The target was a VanZ-like domain-containing protein from unclassified Candidatus Omnitrophota.

Target sequence: MNMPKFIRFWFPVGIYSGIIFYASSLQGVDIPVHVGNADKLVHLIEYIPFGFLVARAFSSTDNLFCKKNFMILSIICSFLYGVSDEYHQLFVIGRDASVLDILADTFGGFFGVLVFSLIKRGL

Starting minibinder sequence: SIEELMKALINDFKEFDFNMAELKKLVKKFRAGEDVEETEKQIKITQLRIDRARIKIAYHFFMIVAEADQ

Backbone model:
Amino acid sequence: MNMPKFIRFWFPVGIYSGIIFYASSLQGVDIPVHVGNADKLVHLIEYIPFGFLVARAFSSTDNLFCKKNFMILSIICSFLYGVSDEYHQLFVIGRDASVLDILADTFGGFFGVLVFSLIKRGL
Amino acid sequence: SIEELMKALINDFKEFDFNMAELKKLVKKFRAGEDVEETEKQIKITQLRIDRARIKIAYHFFMIVAEADQ
């Protein structure tokens, strides 16, 4: 993979990963009241672009294994990034790691991969 | 346009940062016992504004990438 192609497809992934990290780092406020389940929906929606961008990057590679398996690899990346984001939150005051947040992140990533796949097929 | 989308994204981050600062003030006020019922209401509203800002950031960033691909 030449450098211009690698940067074109992976640079947005890196930037968006940084955006997710920034937002989760600033949410270290211990909120004393219940605000409902809107947070889970935000986690899901937030990971839709992540899954899309990773799928876009894997599908554009010259590596035949990654290109052939771009969907499953992108879902795995969404899961792993979600886990790492939750692990980071253990060290941010007032937050516990949540399996539900990881599931929402992974489903969001999955939907993003599906959207990319549909656009790639010419829809 | 990309310029309009970048301006929107910058405004989304400003909205996020402003409401995060506001939430920190409200939580401090709530724990001090000041106007607890109203402060609780404002915490809930401010959290929704933060959630909205996060969704807008996701949308505008995605649209910037989509526009750049054309």

All structures and changes in binding described here were computed predictions, and none was checked by experiment.

## Candidate 1: F16K and D69Y

On the binder's first helix, Phe16 lay against target Tyr22, Ala23 and Leu26; on its second, Asp69 formed salt bridges with target Arg8 and Arg56. Benchmarked against the starting design, the F16K/D69Y variant ranked lower for predicted binding. Lys16 reached only target Ala23, while Tyr69 touched Arg8, Pro12 and Arg56 and hydrogen-bonded to the Arg8 backbone. These contacts probably could not replace the lost aromatic packing and charge pairing. The starting sequence remained the working design.

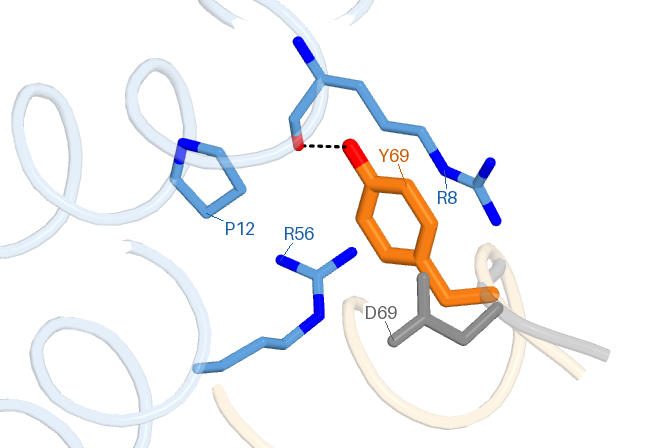
D69Y is shown with target Arg8, Pro12 and Arg56, the old side chain in gray, the new in orange and the target residues in blue. Throughout, dashed lines are the polar contacts of just the one model drawn; a bond that most other predictions lack is treated as absent in the text.

## Candidate 2: F13Y and V27W

First-helix Phe13 touched target Ile19 and Tyr22, and Val27 met Pro32 in a target loop. Once F13Y and V27W were made, the modelled interaction was severely undermined. Tyr13 kept the same partners and Trp27 added target Asp30, but binder Phe30 lost the loop and binder Arg31 lost its hydrogen bond to it. The bulky tryptophan may have disturbed its neighbours, although it was not tested alone.

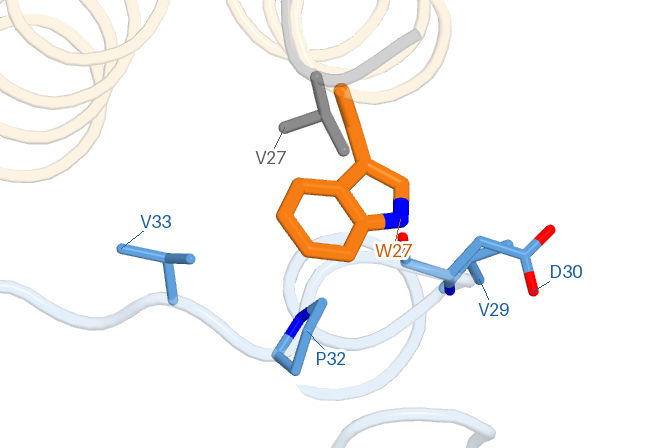
V27W is shown with target Val29, Asp30, Pro32 and Val33.

## Candidate 3: M20W and A58Y

Binder Met20 rested on target Leu26, while second-helix Ala58 grazed target Tyr16, Glu46 and Pro49. The complex bearing M20W and A58Y was predicted to be about as tight as with the working design, and the edits were not kept. Trp20 covered target Leu26, Gln27 and Val29; Tyr58 met target Tyr16 and Ile19 and hydrogen-bonded to Glu46. Contacts lost by binder Leu23, Phe30 and Phe61 may have offset these gains.

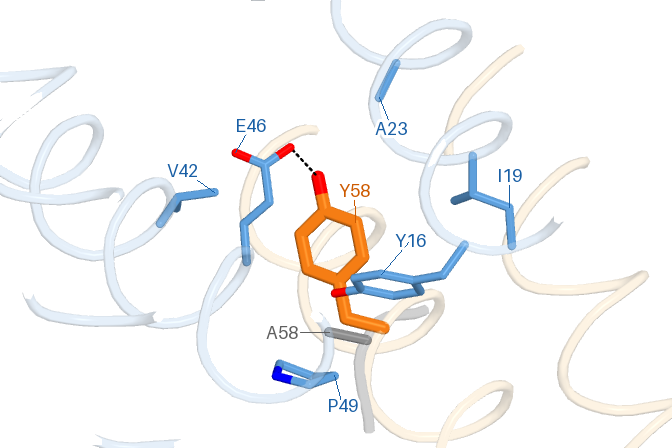
A58Y appears among target residues including Tyr16, Ile19 and Glu46.

## Candidate 4: F16Q, Q47I and F62D

Binder Phe16 covered target Tyr22, Ala23 and Leu26; on the second helix, Gln47 touched target Val35, and Phe62 met target Pro49 and Phe52. With F16Q, Q47I and F62D, binding was expected to decrease sharply relative to the working design. No reliable pose emerged, so new contacts could not be assigned. Replacing two interface rings with polar groups plausibly removed important hydrophobic packing.

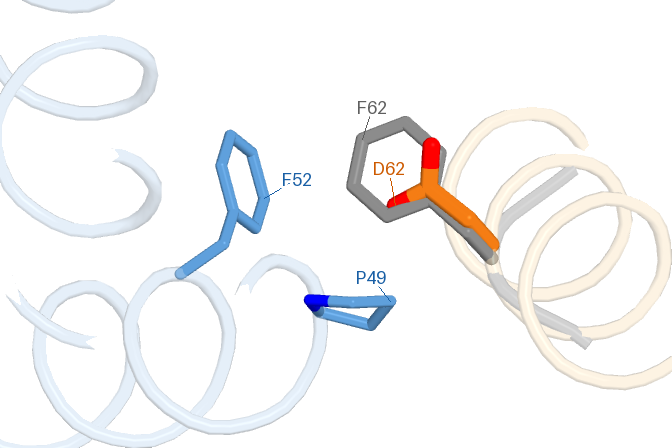
F62D, overlaid on the working design's pose, is shown with target Pro49 and Phe52.

## Candidate 5: L23V and A58I

First-helix Leu23 lay against target Val29 and Ile31, and binder Ala58 skimmed target Tyr16, Glu46 and Pro49. With L23V and A58I, the complex was predicted to form far less readily. The binder could not be placed with confidence, leaving no contacts to explain the result. Both new residues are β-branched and may have suited the helices poorly.

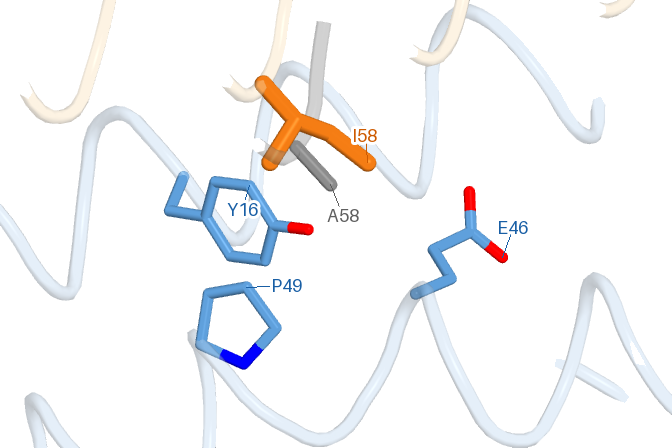
A58I is shown with target Tyr16, Glu46 and Pro49.

## Candidate 6: F13R, L23V and V27I

Binder Phe13 contacted target Ile19 and Tyr22, while Leu23 and Val27 together held the target loop at Val29, Ile31 and Pro32. Against the working design, the F13R/L23V/V27I variant ranked lower for computed binding. Ile27 reached all three loop residues, but Arg13 only brushed target Tyr22, and Val23 scarcely reached Val29. Thinner packing at those two positions probably outweighed the gain.

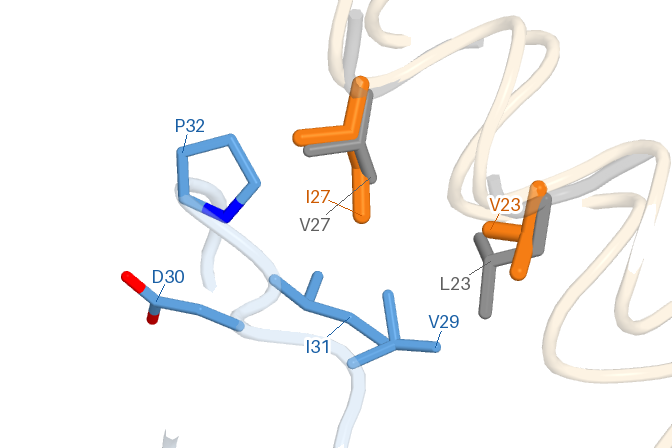
V27I and L23V appear beside target Val29, Asp30, Ile31 and Pro32.

## Candidate 7: L23F and E40R

Binder Leu23 touched target Val29 and Ile31, and second-helix Glu40 leaned on target Val33. Once L23F and E40R were introduced, the predicted interaction weakened. Both new side chains retained the old partners, so the contacts did not account for the decline.

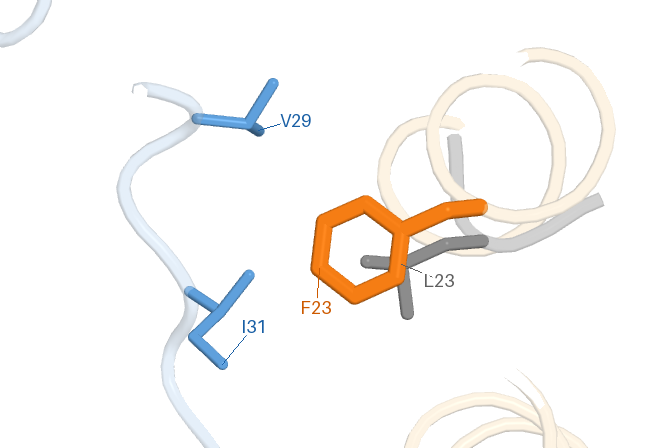
L23F is shown with target Val29 and Ile31.

## Candidate 8: F16E, E40R and D69R

Binder Phe16 sat on target Tyr22, Ala23 and Leu26, Glu40 touched target Val33, and Asp69 paired with target Arg8 and Arg56. The complex bearing F16E, E40R and D69R was predicted to be looser than with the working design. Glu16 kept only target Leu26, Arg40 still met Val33, and Arg69 placed a positive charge near Arg56. Lost packing and repulsion in place of salt bridges were both plausible causes.

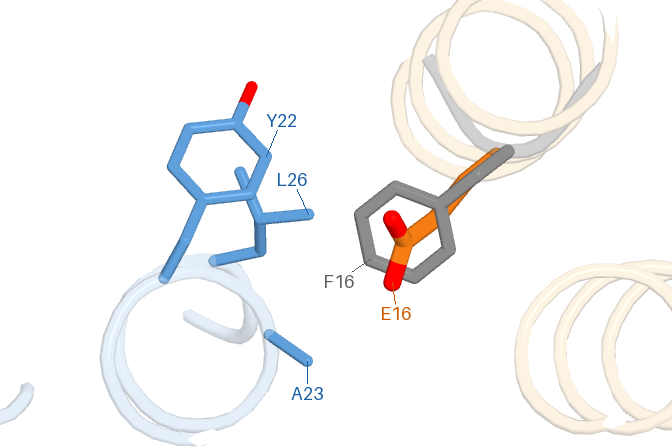
F16E is shown with target Tyr22, Ala23 and Leu26.

## Candidate 9: I50H, D51I and F62Y

On the second helix, Ile50 grazed target Gln27, Asp51 touched target Val42 close to the like-charged Asp39, and Phe62 met target Pro49 and Phe52. With I50H, D51I and F62Y, binding was expected to stay roughly level, and the working design was retained. His50 found no lasting partner, Ile51 contacted target Ala38 and Val42, and Tyr62 preserved the ring's contacts. Any relief of repulsion may have been cancelled by packing lost at binder Leu23, Ile43 and Ile55.

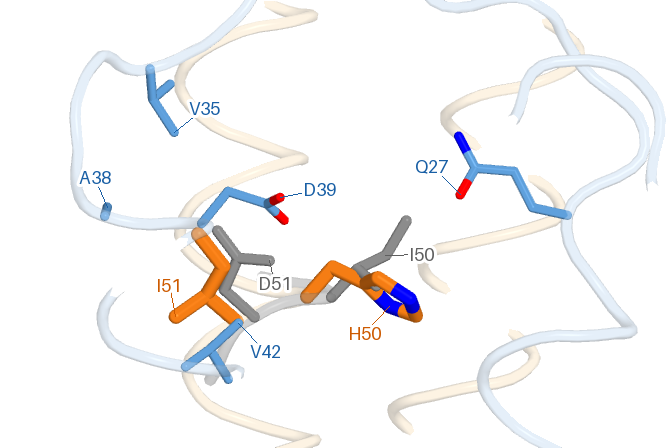
D51I and I50H appear with target residues including Gln27, Ala38, Asp39 and Val42.

## Candidate 10: F13L and M20V

Binder Phe13 lay on target Ile19 and Tyr22, and Met20 on target Leu26. After F13L and M20V, the complex was predicted to form about as readily, and neither edit was carried forward. Val20 kept target Leu26, whereas Leu13 hardly reached Ile19, suggesting that a ring at binder position 13 was dispensable.

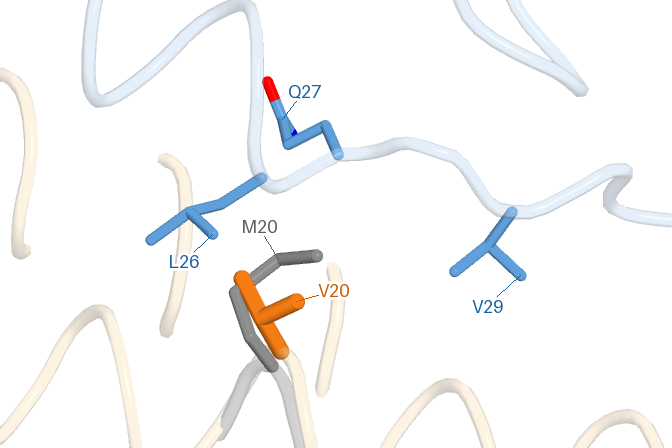
M20V is shown with target Leu26, Gln27 and Val29.

## Candidate 11: Q47N and A58R

Binder Gln47 contacted target Val35, and Ala58 lay just within reach of target Tyr16, Glu46 and Pro49. Compared with the working design, the Q47N/A58R variant ranked far lower for predicted binding. Its pose was too uncertain to interpret. Since tyrosine had been accommodated at position 58, burial of a charge was a more plausible difficulty than size alone, though shortening Gln47 could also have mattered.

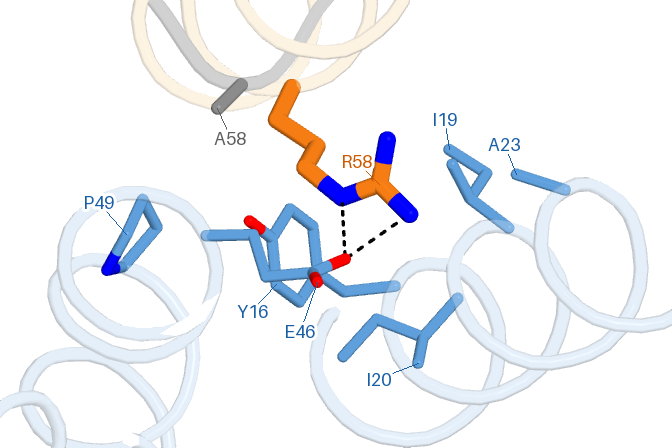
A58R appears among target residues including Tyr16, Glu46 and Pro49.

## Candidate 12: M20R, D51Y and F61P

Binder Met20 touched target Leu26, Asp51 sat by target Asp39 and Val42, and second-helix Phe61 nestled among target Pro12, Ile15, Tyr16, Ile19 and Leu53. Once M20R, D51Y and F61P were made, the modelled interaction was greatly weakened. Arg20 hydrogen-bonded to the backbone of target Leu26 and Tyr51 covered Ala38, Asp39 and Val42, but Pro61 retained only Tyr16. Vacating that hydrophobic patch and putting proline in a helix probably overwhelmed any gains.

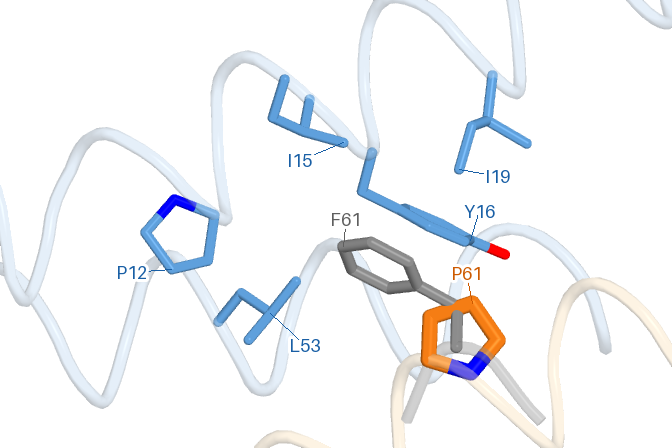
F61P is shown with target Pro12, Ile15, Tyr16, Ile19 and Leu53.

## Candidate 13: L48M and F61L

Second-helix Leu48 had no stable target contact, whereas Phe61 filled the patch around target Tyr16. The complex bearing L48M and F61L was predicted to be much looser than with the working design. Met48 remained unengaged, and Leu61 touched only target Tyr16. Because leucine suits helices, the result pointed to loss of the ring's broad packing, although F61L was not isolated.

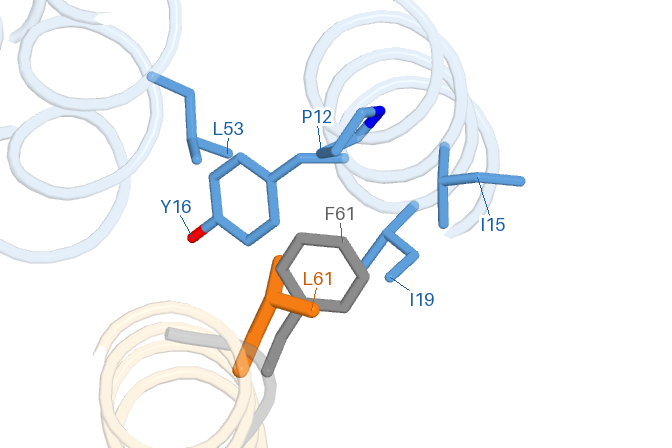
F61L appears beside target Pro12, Ile15, Tyr16, Ile19 and Leu53.

## Candidate 14: K44L and D51Y

Second-helix Lys44 only brushed target His34 and Val35, and Asp51 touched target Val42 near the acidic Asp39. With K44L and D51Y, binding was expected to increase, and this candidate became the working design. Leu44 settled against target Val33, His34 and Val35, Tyr51 covered target Ala38, Asp39 and Val42, and binder Leu48 gained contact with Val35. Better packing on the loop and removal of a charge clash probably helped, but the two edits' contributions could not be separated.

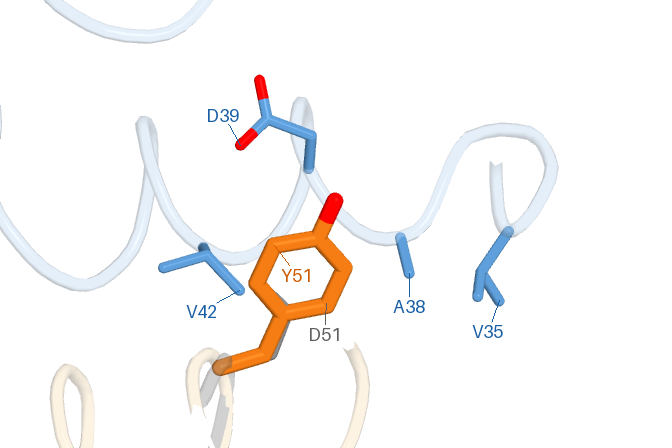
D51Y is shown with target Val35, Ala38, Asp39 and Val42.

## Candidate 15: Q47F and F61W

In the new working design, Gln47 touched target Ile31 and Val35, and Phe61 still occupied its hydrophobic patch. With Q47F and F61W, the complex was predicted to form less readily. Phe47 added target Leu26, while Trp61 hydrogen-bonded to the backbone of target Pro12 but lost Leu53. Binder Phe16, Met20 and Val27 also lost contacts, suggesting that the larger side chains shifted the first helix's fit.

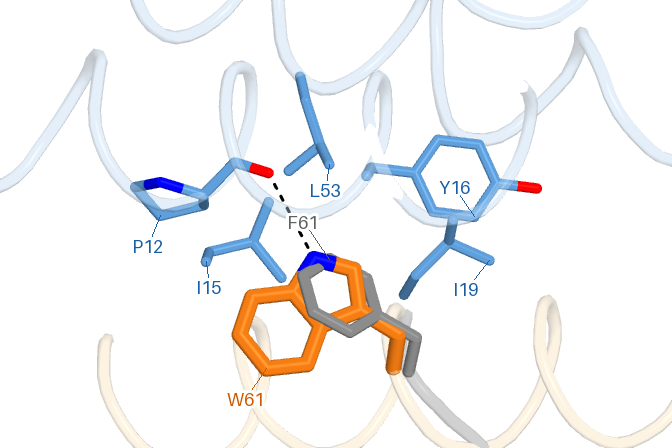
F61W is shown among target Pro12, Ile15, Tyr16, Ile19 and Leu53.

## Candidate 16: K7T, K41R and A66M

First-helix Lys7 and second-helix Lys41 and Ala66 made no persistent target contacts. Benchmarked against the working design, the K7T/K41R/A66M variant ranked higher for predicted binding and replaced it. Thr7 and Arg41 stayed unengaged, while Met66 reached target Phe52. Elsewhere, binder Ala58 settled onto target Tyr16, and Phe61 lost target Leu53. Methionine's flexible, nonpolar chain meeting an aromatic ring was the most direct explanation, though indirect effects of the other edits were not excluded.

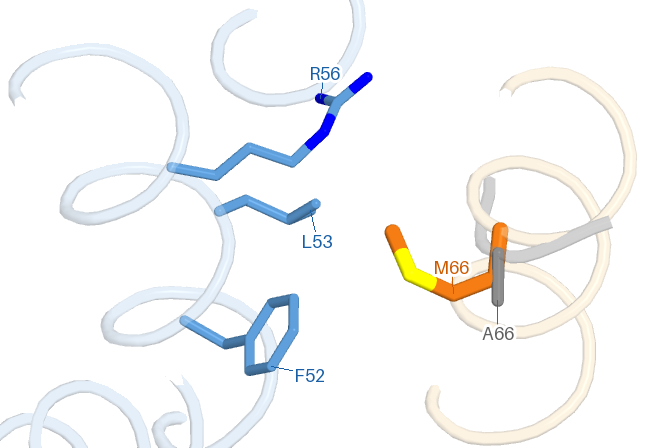
A66M is shown with target Phe52, Leu53 and Arg56.

## The resulting design and the target's preferences

Candidate 16 was the best design overall. It carried K7T, K41R, K44L, D51Y and A66M, ranked above the start for predicted binding, and had a confidently modelled interface.

Final sequence: SIEELMTALINDFKEFDFNMAELKKLVKKFRAGEDVEETERQILITQLRIYRARIKIAYHFFMIVMEADQ

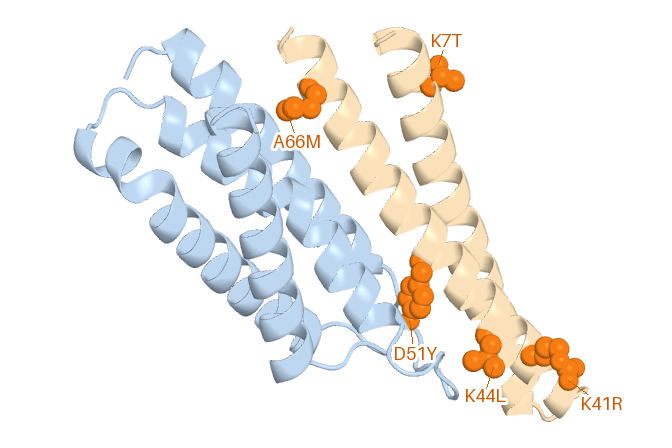
The whole final complex is shown with the target in pale blue, the binder in pale orange and the side chains that differ from the start as orange spheres.

The predictions favored a broad hydrophobic face spanning both binder helices. Its apparent anchor was Phe61, set against target Pro12, Ile15, Tyr16 and Ile19; every candidate with proline, leucine or tryptophan there fared worse. They also favored keeping binder Phe16 against target Tyr22, Ala23 and Leu26, and an aromatic residue at 62 with Met66 against target Phe52. Along the target loop and the helix following it, the preferred binder residues were Leu23, Val27, Leu44, Gln47 and Tyr51. Salt bridges complemented this packing, joining binder Arg31, Arg54 and Asp69 to target Asp30, Glu46 and the Arg8/Arg56 pair, respectively. Binder positions 13 and 20 tolerated some other hydrophobic residues.

Because edits were always combined, each preference remained an inference. With that caution, the predictions argued against polar or charged residues at binder position 16, aspartate at 62, loss of the acid at 69, resizing Leu23, a bulky ring at 27, isoleucine or arginine at 58 and, most clearly, replacing Phe61.